Editing a minibinder against a Limnobacter Spore Coat Protein U domain protein

The target is a Spore Coat Protein U domain protein from Limnobacter.

Target sequence: MKFRSTFAQLLAVASLGLITGSAMAATATGNLNVSAVVADYCELGTTSVSLNLGSYVPTAQSSMSAAIQVRCTVGTAANVGLGYGSNASGTNRRLKHATDSTVFLSYELYKPDGTTIWQAPGEAGVVTFTGNGSSQGFNVTGKIPSNQWSIKTGNYSDTVLITVTFPEP

Starting binder sequence: GLRELERRLEIYRGRLIEAARNASGPGLRRLAEEAAGIVEKQVRRARRLLKMDPEARRAAAERLARQSNSFMEVADTILALD

Backbone model:
Amino acid sequence: MKFRSTFAQLLAVASLGLITGSAMAATATGNLNVSAVVADYCELGTTSVSLNLGSYVPTAQSSMSAAIQVRCTVGTAANVGLGYGSNASGTNRRLKHATDSTVFLSYELYKPDGTTIWQAPGEAGVVTFTGNGSSQGFNVTGKIPSNQWSIKTGNYSDTVLITVTFPEP
Amino acid sequence: GLRELERRLEIYRGRLIEAARNASGPGLRRLAEEAAGIVEKQVRRARRLLKMDPEARRAAAERLARQSNSFMEVADTILALD
Repeated sequence: MKFRSTFAQLLAVASLGLITGSAMAATATGNLNVSAVVADYCELGTTSVSLNLGSYVPTAQSSMSAAIQVRCTVGTAANVGLGYGSNASGTNRRLKHATDSTVFLSYELYKPDGTTIWQAPGEAGVVTFTGNGSSQGFNVTGKIPSNQWSIKTGNYSDTVLITVTFPEP
Repeated sequence: GLRELERRLEIYRGRLIEAARNASGPGLRRLAEEAAGIVEKQVRRARRLLKMDPEARRAAAERLARQSNSFMEVADTILALD
């Protein structure tokens, strides 16, 4: 037993000499400082959103909704404005008859509350929000008021620019 | 690349300004003018980035290209309205 302890110490010393000579190399260390900036940034989910107001008869209001999807980086302060369309009279939105450019059907666009008019960029009636990193949906409700009798049968359309405004990077 | 994007944006700006000038009504004129204003901002952004070192501008140039490509699709719709 004592011979094994003595041999183990001698073998350990010899092995330690080889290991310490090879494994105990000097090292030099330093820090790499890495940094980045994440910009405020928004995108529309699609470049086109369809809102079909359905059939209209003058005895009743038409009302339909669609969602505008927007994705912004977390913490981006943003707003969504809706233009007055290609057929507006002042700020009054109008659909144009497909084959008679003198015939219009008045309509309006409402913010997600369903009752406040959605207005153009830079106006008070924009929808304000803070980005959460995910797609955020904002319902737009379109309404064709009742009692528009001076219209033709046929298809009506309009094009409204969706503008998302956020801080420039 | 970014120089080609700037050139394409200038073409769109010119077409939108002309569409506003020739618009059949004030609503379409306003819509085309709004779109032209947005494209003009994108042109200015592209020109600022072109003055930067190419490596330093890479991420910003990619963001600008994505936004501008999406808007050029919208602009094509506006240009087709009349």

Nothing here rests on measured binding; every structure and outcome is a prediction.

The first design puts glutamine in place of Phe71, a residue on the binder's third helix that only grazes the target's Leu161. The variant's predicted interaction keeps about the strength of the starting design, which remains the current lead. Gln71 makes no lasting contact, so the ring probably contributes little to the interface.

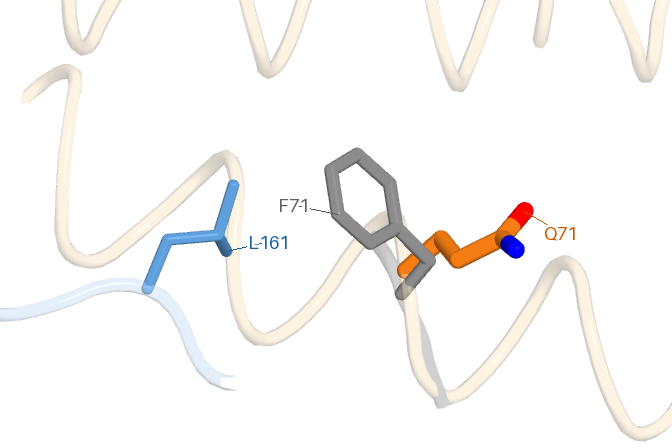
Glutamine in place of Phe71 near the target's Leu161, with the old side chain gray, the new one orange and target residues blue, as in all the close-ups. Each close-up shows one of several predicted models, with close polar atoms joined by dashes; the description keeps to bonds found in a majority of the models.

On the same helix, leucine goes in place of Val74, which rests against the target's Thr47. In the prediction this design underperforms the current lead by a wide margin, and it is dropped. It cannot be placed reliably on the target. Leucine is only one carbon larger but branches farther from the backbone, which suggests a site particular about shape.

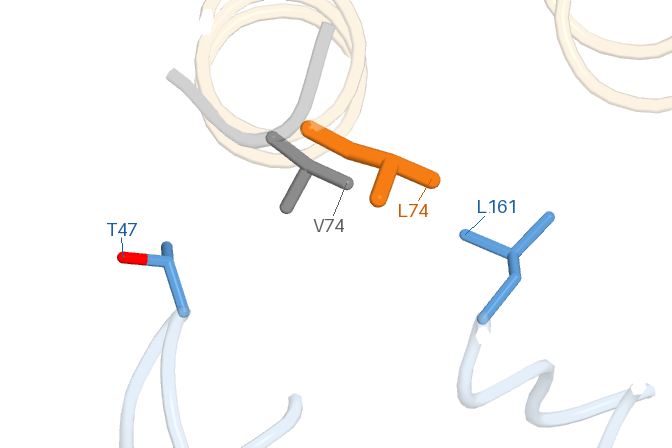
Leucine in place of Val74, laid onto the earlier design's pose, with the target's Thr47 and Leu161.

Next come glutamine in place of Gly27, on the second helix, and tyrosine in place of Arg66, on the third. The glycine skims the target's loop from Gly85 to Ala88, and the arginine forms a salt bridge with the target's Glu43. The binder bearing both is expected to stick far worse than the current lead and is set aside. Its position on the target is uncertain. Crowding at the loop or loss of the charge pair could be responsible.

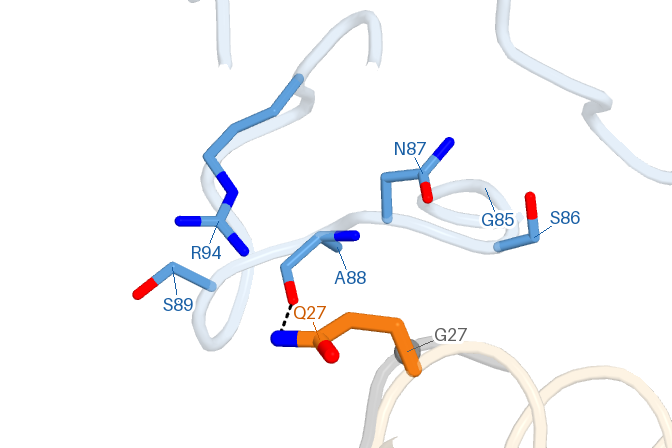
Glutamine in place of Gly27, with the target's Gly85 through Ser89 and Arg94.

Isoleucine in place of Leu81 alters the binder's C-terminal tail, where the leucine lies against the target's Thr159. The predicted effect is favorable, and this design becomes the current lead. Ile81 keeps Thr159 and also meets the target's Ser86. The two side chains are the same size, so the gain probably comes from a shape that reaches both neighbors.

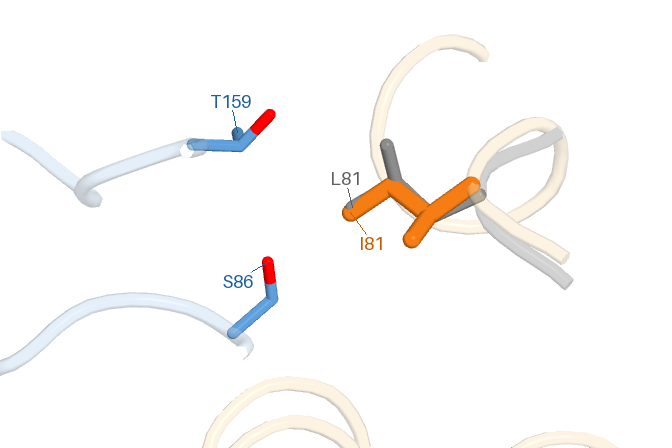
Isoleucine in place of Leu81, with the target's Ser86 and Thr159.

The following design has lysine in place of Arg45, a second-helix residue salt-bridged to the target's Glu168. Its computed interaction is about as strong as that of the current lead, which stays. Lys45 makes the same bridge, so a positive charge on a long, flexible chain appears sufficient here.

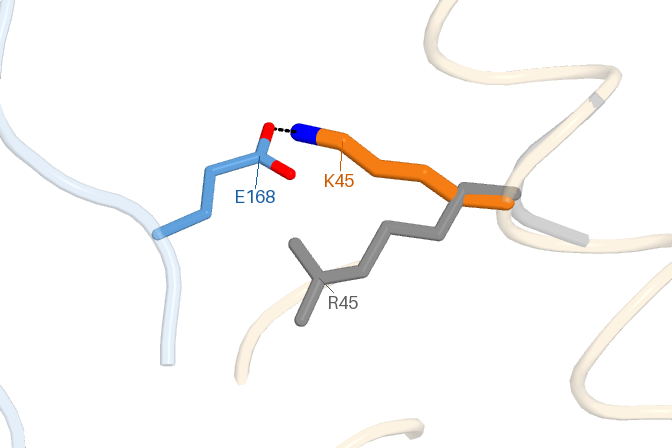
Lysine in place of Arg45, with the target's Glu168.

Early in the second helix, isoleucine goes in place of Leu28, which leans on the target's Ser86 and shares a backbone-to-backbone hydrogen bond with it. This design is predicted to underperform the current lead and is not kept. No dependable bound arrangement emerges. Isoleucine may fit awkwardly where the two backbones come so close, but there are no contacts to confirm that.

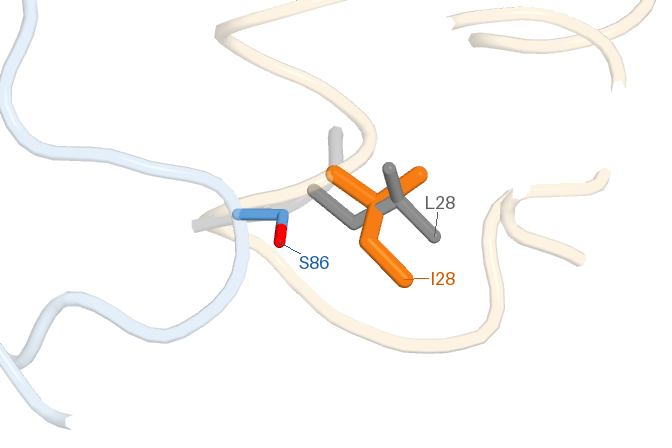
Isoleucine in place of Leu28, with the target's Ser86.

Leucine in place of Ala36 comes together with isoleucine in place of Val43, both at second-helix positions with no steady hold on the target. This binder is expected to stick better than the current lead and replaces it, carrying both edits forward. Neither new side chain engages the target, although the binder's Arg48 regains a salt bridge to the target's Glu168 that was present at the start. The larger hydrophobic residues may improve the binder's own packing and so position the helix. That is an inference, and neither edit can be credited alone.

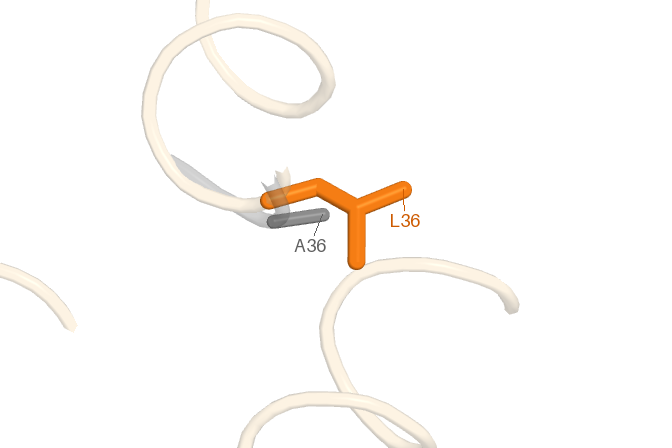
Leucine in place of Ala36, with no target residue close enough to be drawn.

On the third helix, lysine goes in place of Arg63, which lies across the target's Ala39, Tyr41 and Pro169. The predicted effect is strongly unfavorable, and the current lead stands. Lys63 keeps only Tyr41. Elsewhere the binder's Leu31 picks up the target's Thr159, while its Arg45 stops packing against Glu168. The charge is unchanged, so what matters is probably arginine's reach and its flat guanidinium group.

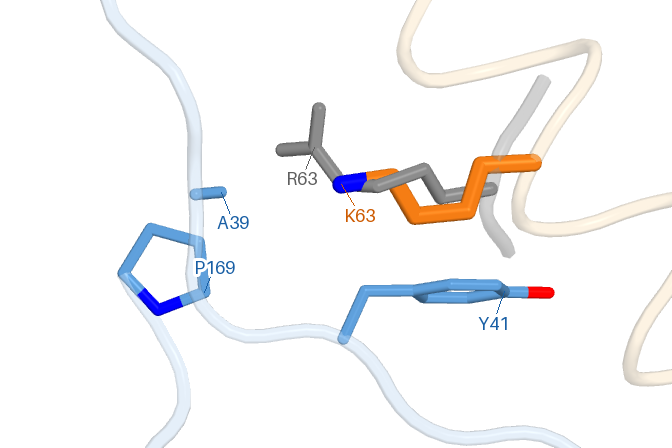
Lysine in place of Arg63, with the target's Ala39, Tyr41 and Pro169.

Glutamate in place of Arg30 changes a second-helix residue that hydrogen bonds to the backbone of the target's Gly90. The modelled interaction loses strength against the current lead, so arginine stays. Glu30 finds no regular partner, and the binder's Arg48 loses its bridge to Glu168, though its Glu34 now touches the target's Leu161. Arginine can donate a hydrogen bond to a backbone carbonyl and a carboxylate cannot, which likely explains part of the loss.

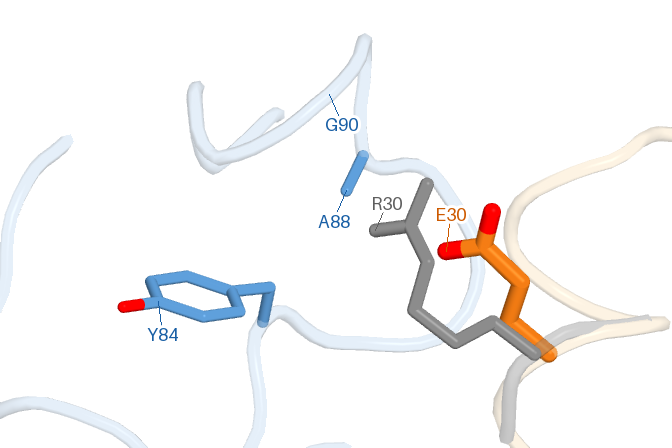
Glutamate in place of Arg30, with the target's Tyr84, Ala88 and Gly90.

In the tail, histidine goes in place of Ile81, which contacts the target's Ser86 and Thr159. By prediction the design falls far short of the current lead, and it is discarded. The complex has no well-defined arrangement. A flat, polar ring is presumably a poor substitute at a spot that accepts leucine and prefers isoleucine.

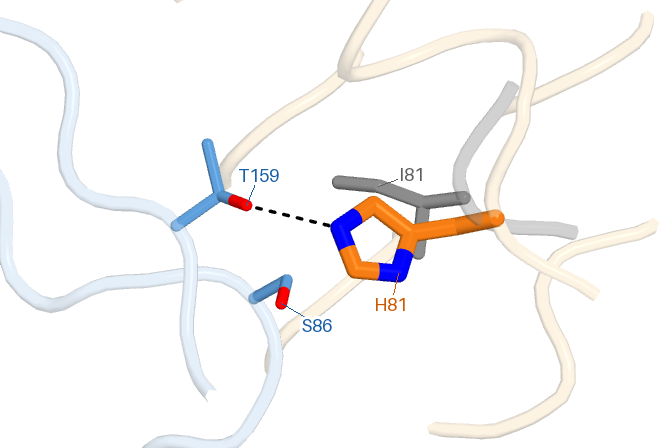
Histidine in place of Ile81, with the target's Ser86 and Thr159.

Another design combines serine in place of Gly27 with lysine in place of Arg66. The glycine just brushes the target's Gly85 to Ala88, while the arginine bridges to the target's Glu43 and hydrogen bonds to its Tyr41. This binder is expected to stick much worse than the current lead, and neither edit is kept. Ser27 settles against Ser86, Asn87 and Ala88, with a hydrogen bond to the Ala88 backbone. Lys66 retains the bridge but loses the Tyr41 bond and sits near the target's Arg71, a like charge. Repulsion is a plausible cause, but the serine is not cleared by its added contacts, since these two positions have only changed together.

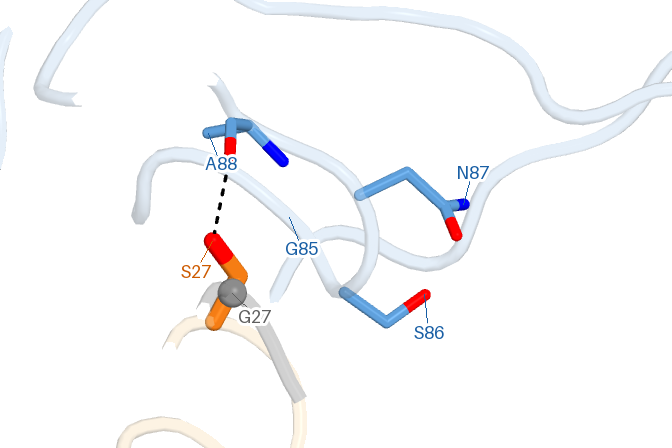
Serine in place of Gly27, with the target's Gly85, Ser86, Asn87 and Ala88.

Histidine in place of Arg45 is paired with methionine in place of Ile78. The arginine both touches and salt-bridges the target's Glu168, and the isoleucine, on the third helix, lightly meets the target's Leu161. The computed effect is very unfavorable, leaving the current lead unchanged. The binder cannot be located on the target with any certainty. Histidine is shorter than arginine or lysine and mostly neutral, so it may fail to hold Glu168, though the methionine could be just as responsible.

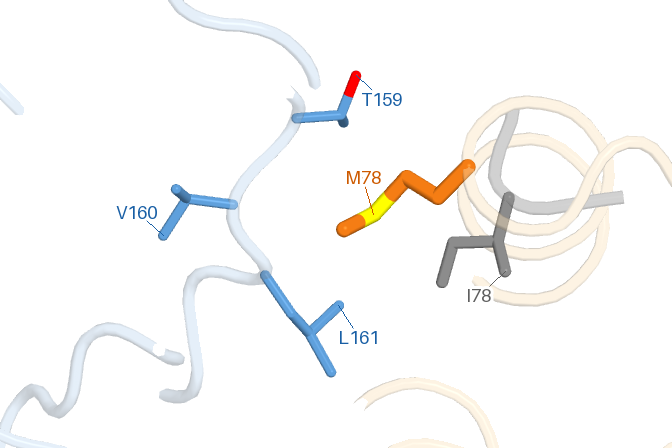
Methionine in place of Ile78, with the target's Thr159, Val160 and Leu161.

Leucine in place of Ser70 enlarges a third-helix residue that makes only glancing contact with the target's Thr47. The predicted interaction holds at about the strength of the current lead, and the edit is not adopted. Leu70 does lie against the target's Glu43 and Thr47. Covering these polar residues with a hydrophobic chain apparently brings no net benefit.

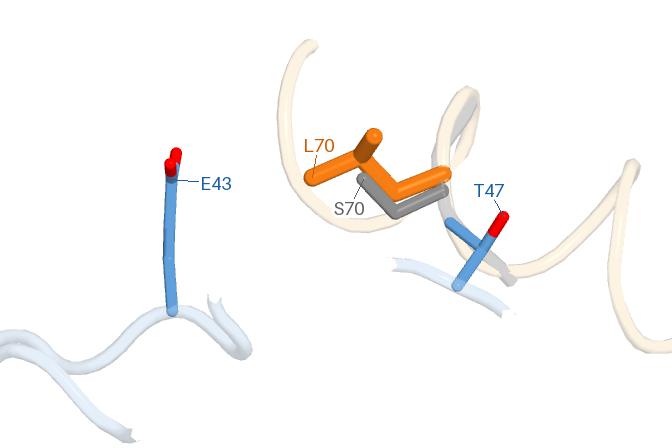
Leucine in place of Ser70, with the target's Glu43 and Thr47.

Now histidine goes in place of Ala32, a second-helix residue with no regular target contact, and leucine in place of Gln67, which sits against the target's Tyr41 from the third helix. The design is predicted to outperform the current lead by a large margin, and it takes over with both edits. His32 has no steady partner on the target, and Leu67 stays on Tyr41. Leucine can cover an aromatic ring without burying a polar amide, which makes it the likelier contributor. An indirect effect of the histidine cannot be excluded.

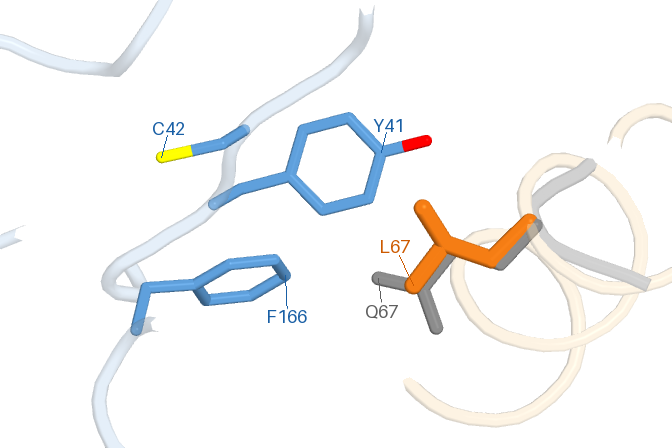
Leucine in place of Gln67, with the target's Tyr41, Cys42 and Phe166.

One helical turn away, tyrosine goes in place of Arg63, which now contacts the target's Ala39 and Tyr41. This binder is expected to stick far worse than the current lead and is dropped. Tyr63 nonetheless touches the target's Tyr41, Phe166 and Pro169 and hydrogen bonds to the backbone of its Asp40, so the contacts do not readily explain the loss. Like lysine, it gives up Ala39, and the site may need arginine's combination of length, flatness and charge.

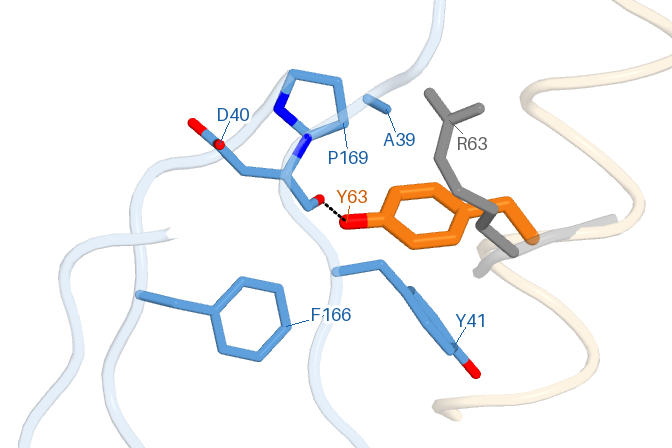
Tyrosine in place of Arg63, with the target's Ala39, Asp40, Tyr41, Phe166 and Pro169.

Threonine in place of Leu28 comes with asparagine in place of Asp82. The leucine holds the target's Ser86 through packing and a backbone hydrogen bond, and the aspartate, at the binder's C terminus, is at the edge of contact with the target's Lys96. The pair has essentially no predicted effect, so the current lead stays. Thr28 keeps the backbone bond and trades the packing for another hydrogen bond to the Ser86 backbone. Asn82 remains marginal, and the binder's Ile81 loses touch with Ser86. Threonine branches as isoleucine does, so branching alone is unlikely to explain the earlier loss at position 28. Its smaller size or its hydroxyl may make the difference.

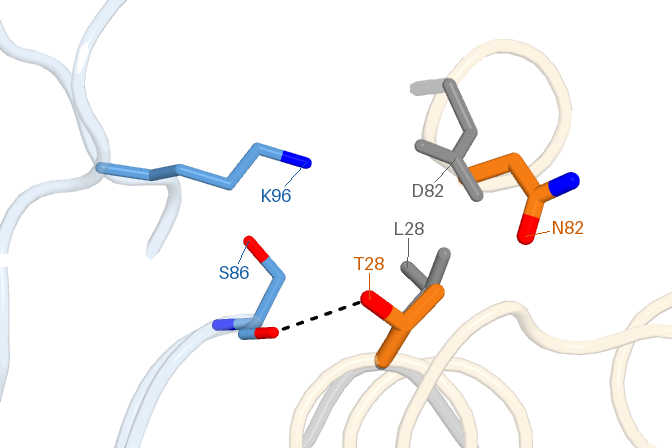
Threonine in place of Leu28 and asparagine in place of Asp82, with the target's Ser86 and Lys96.

Asparagine in place of Asp82 then appears alone, removing a negative charge loosely adjacent to the target's Lys96. The modelled interaction keeps the strength of the current lead, which is retained. Asn82 is just as loosely engaged, so this charge seems to matter little. The result also suggests that Thr28 is roughly neutral in its own right.

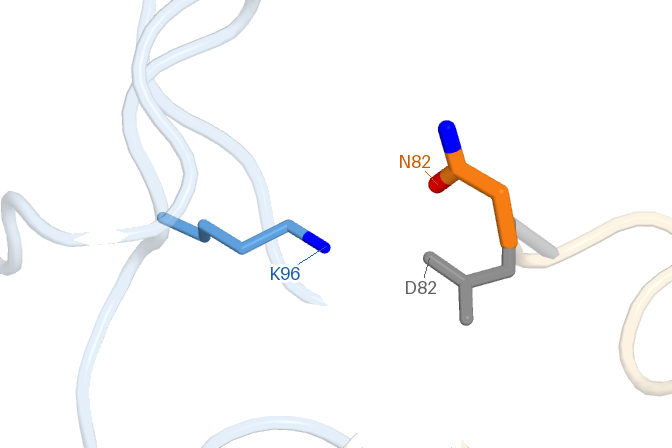
Asparagine in place of Asp82, with the target's Lys96.

Asparagine in place of Val74 puts a polar group where the binder's valine meets the target's Thr47. This design is computed to underperform the current lead and is not kept. Asn74 still touches Thr47, but probably buries an amide where valine offers a snug nonpolar surface. Taken with the leucine result, this points to a position that wants a compact hydrophobic side chain.

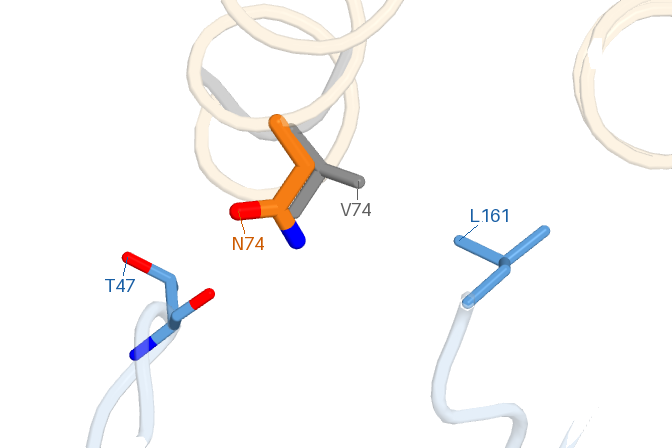
Asparagine in place of Val74, with the target's Thr47 and Leu161.

The best design overall is the one that introduced His32 and Leu67, and it also carries Leu36, Ile43 and Ile81. It is predicted to bind far better than the starting design, with a confidently modelled interface.

Final binder sequence: GLRELERRLEIYRGRLIEAARNASGPGLRRLHEEALGIVEKQIRRARRLLKMDPEARRAAAERLARLSNSFMEVADTILAID

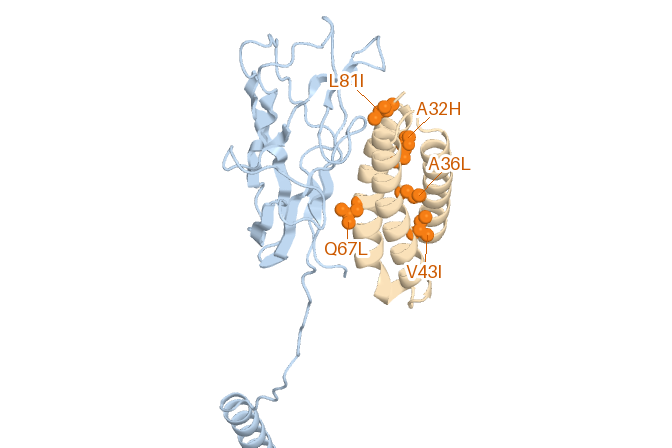
The whole final complex, with the target pale blue, the binder pale orange and the side chains that differ from the start as orange spheres.

The predictions favor a binder that covers the target's Tyr41 with arginine at position 63 and leucine at 67, bearing in mind that the leucine arrived with His32. They favor a compact valine at binder position 74 against the target's Thr47, beside the hydrogen bond from the binder's Glu73, and isoleucine at 81 against the target's Ser86 and Thr159. Along the Ser86 loop, binder position 28 should preserve its backbone hydrogen bond, with leucine or threonine, and position 30 is better as an arginine donating to the target's Gly90 than as an acid.

The target's acidic residues are met by positive charges, with binder positions 45 and 48 facing Glu168 and position 66 facing Glu43. Lysine serves at 45, while Arg66 and Gly27 are safest left alone, since both joint replacements lose heavily in the predictions. Away from the target, the larger hydrophobic pair Leu36 and Ile43 is favored, and binder positions 70, 71 and 82 tolerate the edits tried. The predictions argue against lysine or tyrosine at 63, leucine or asparagine at 74, isoleucine at 28, histidine at 81, and histidine at 45 combined with methionine at 78. Neither keeping a residue's charge nor adding contacts guarantees a gain, and the fit of the side chain appears to count for more.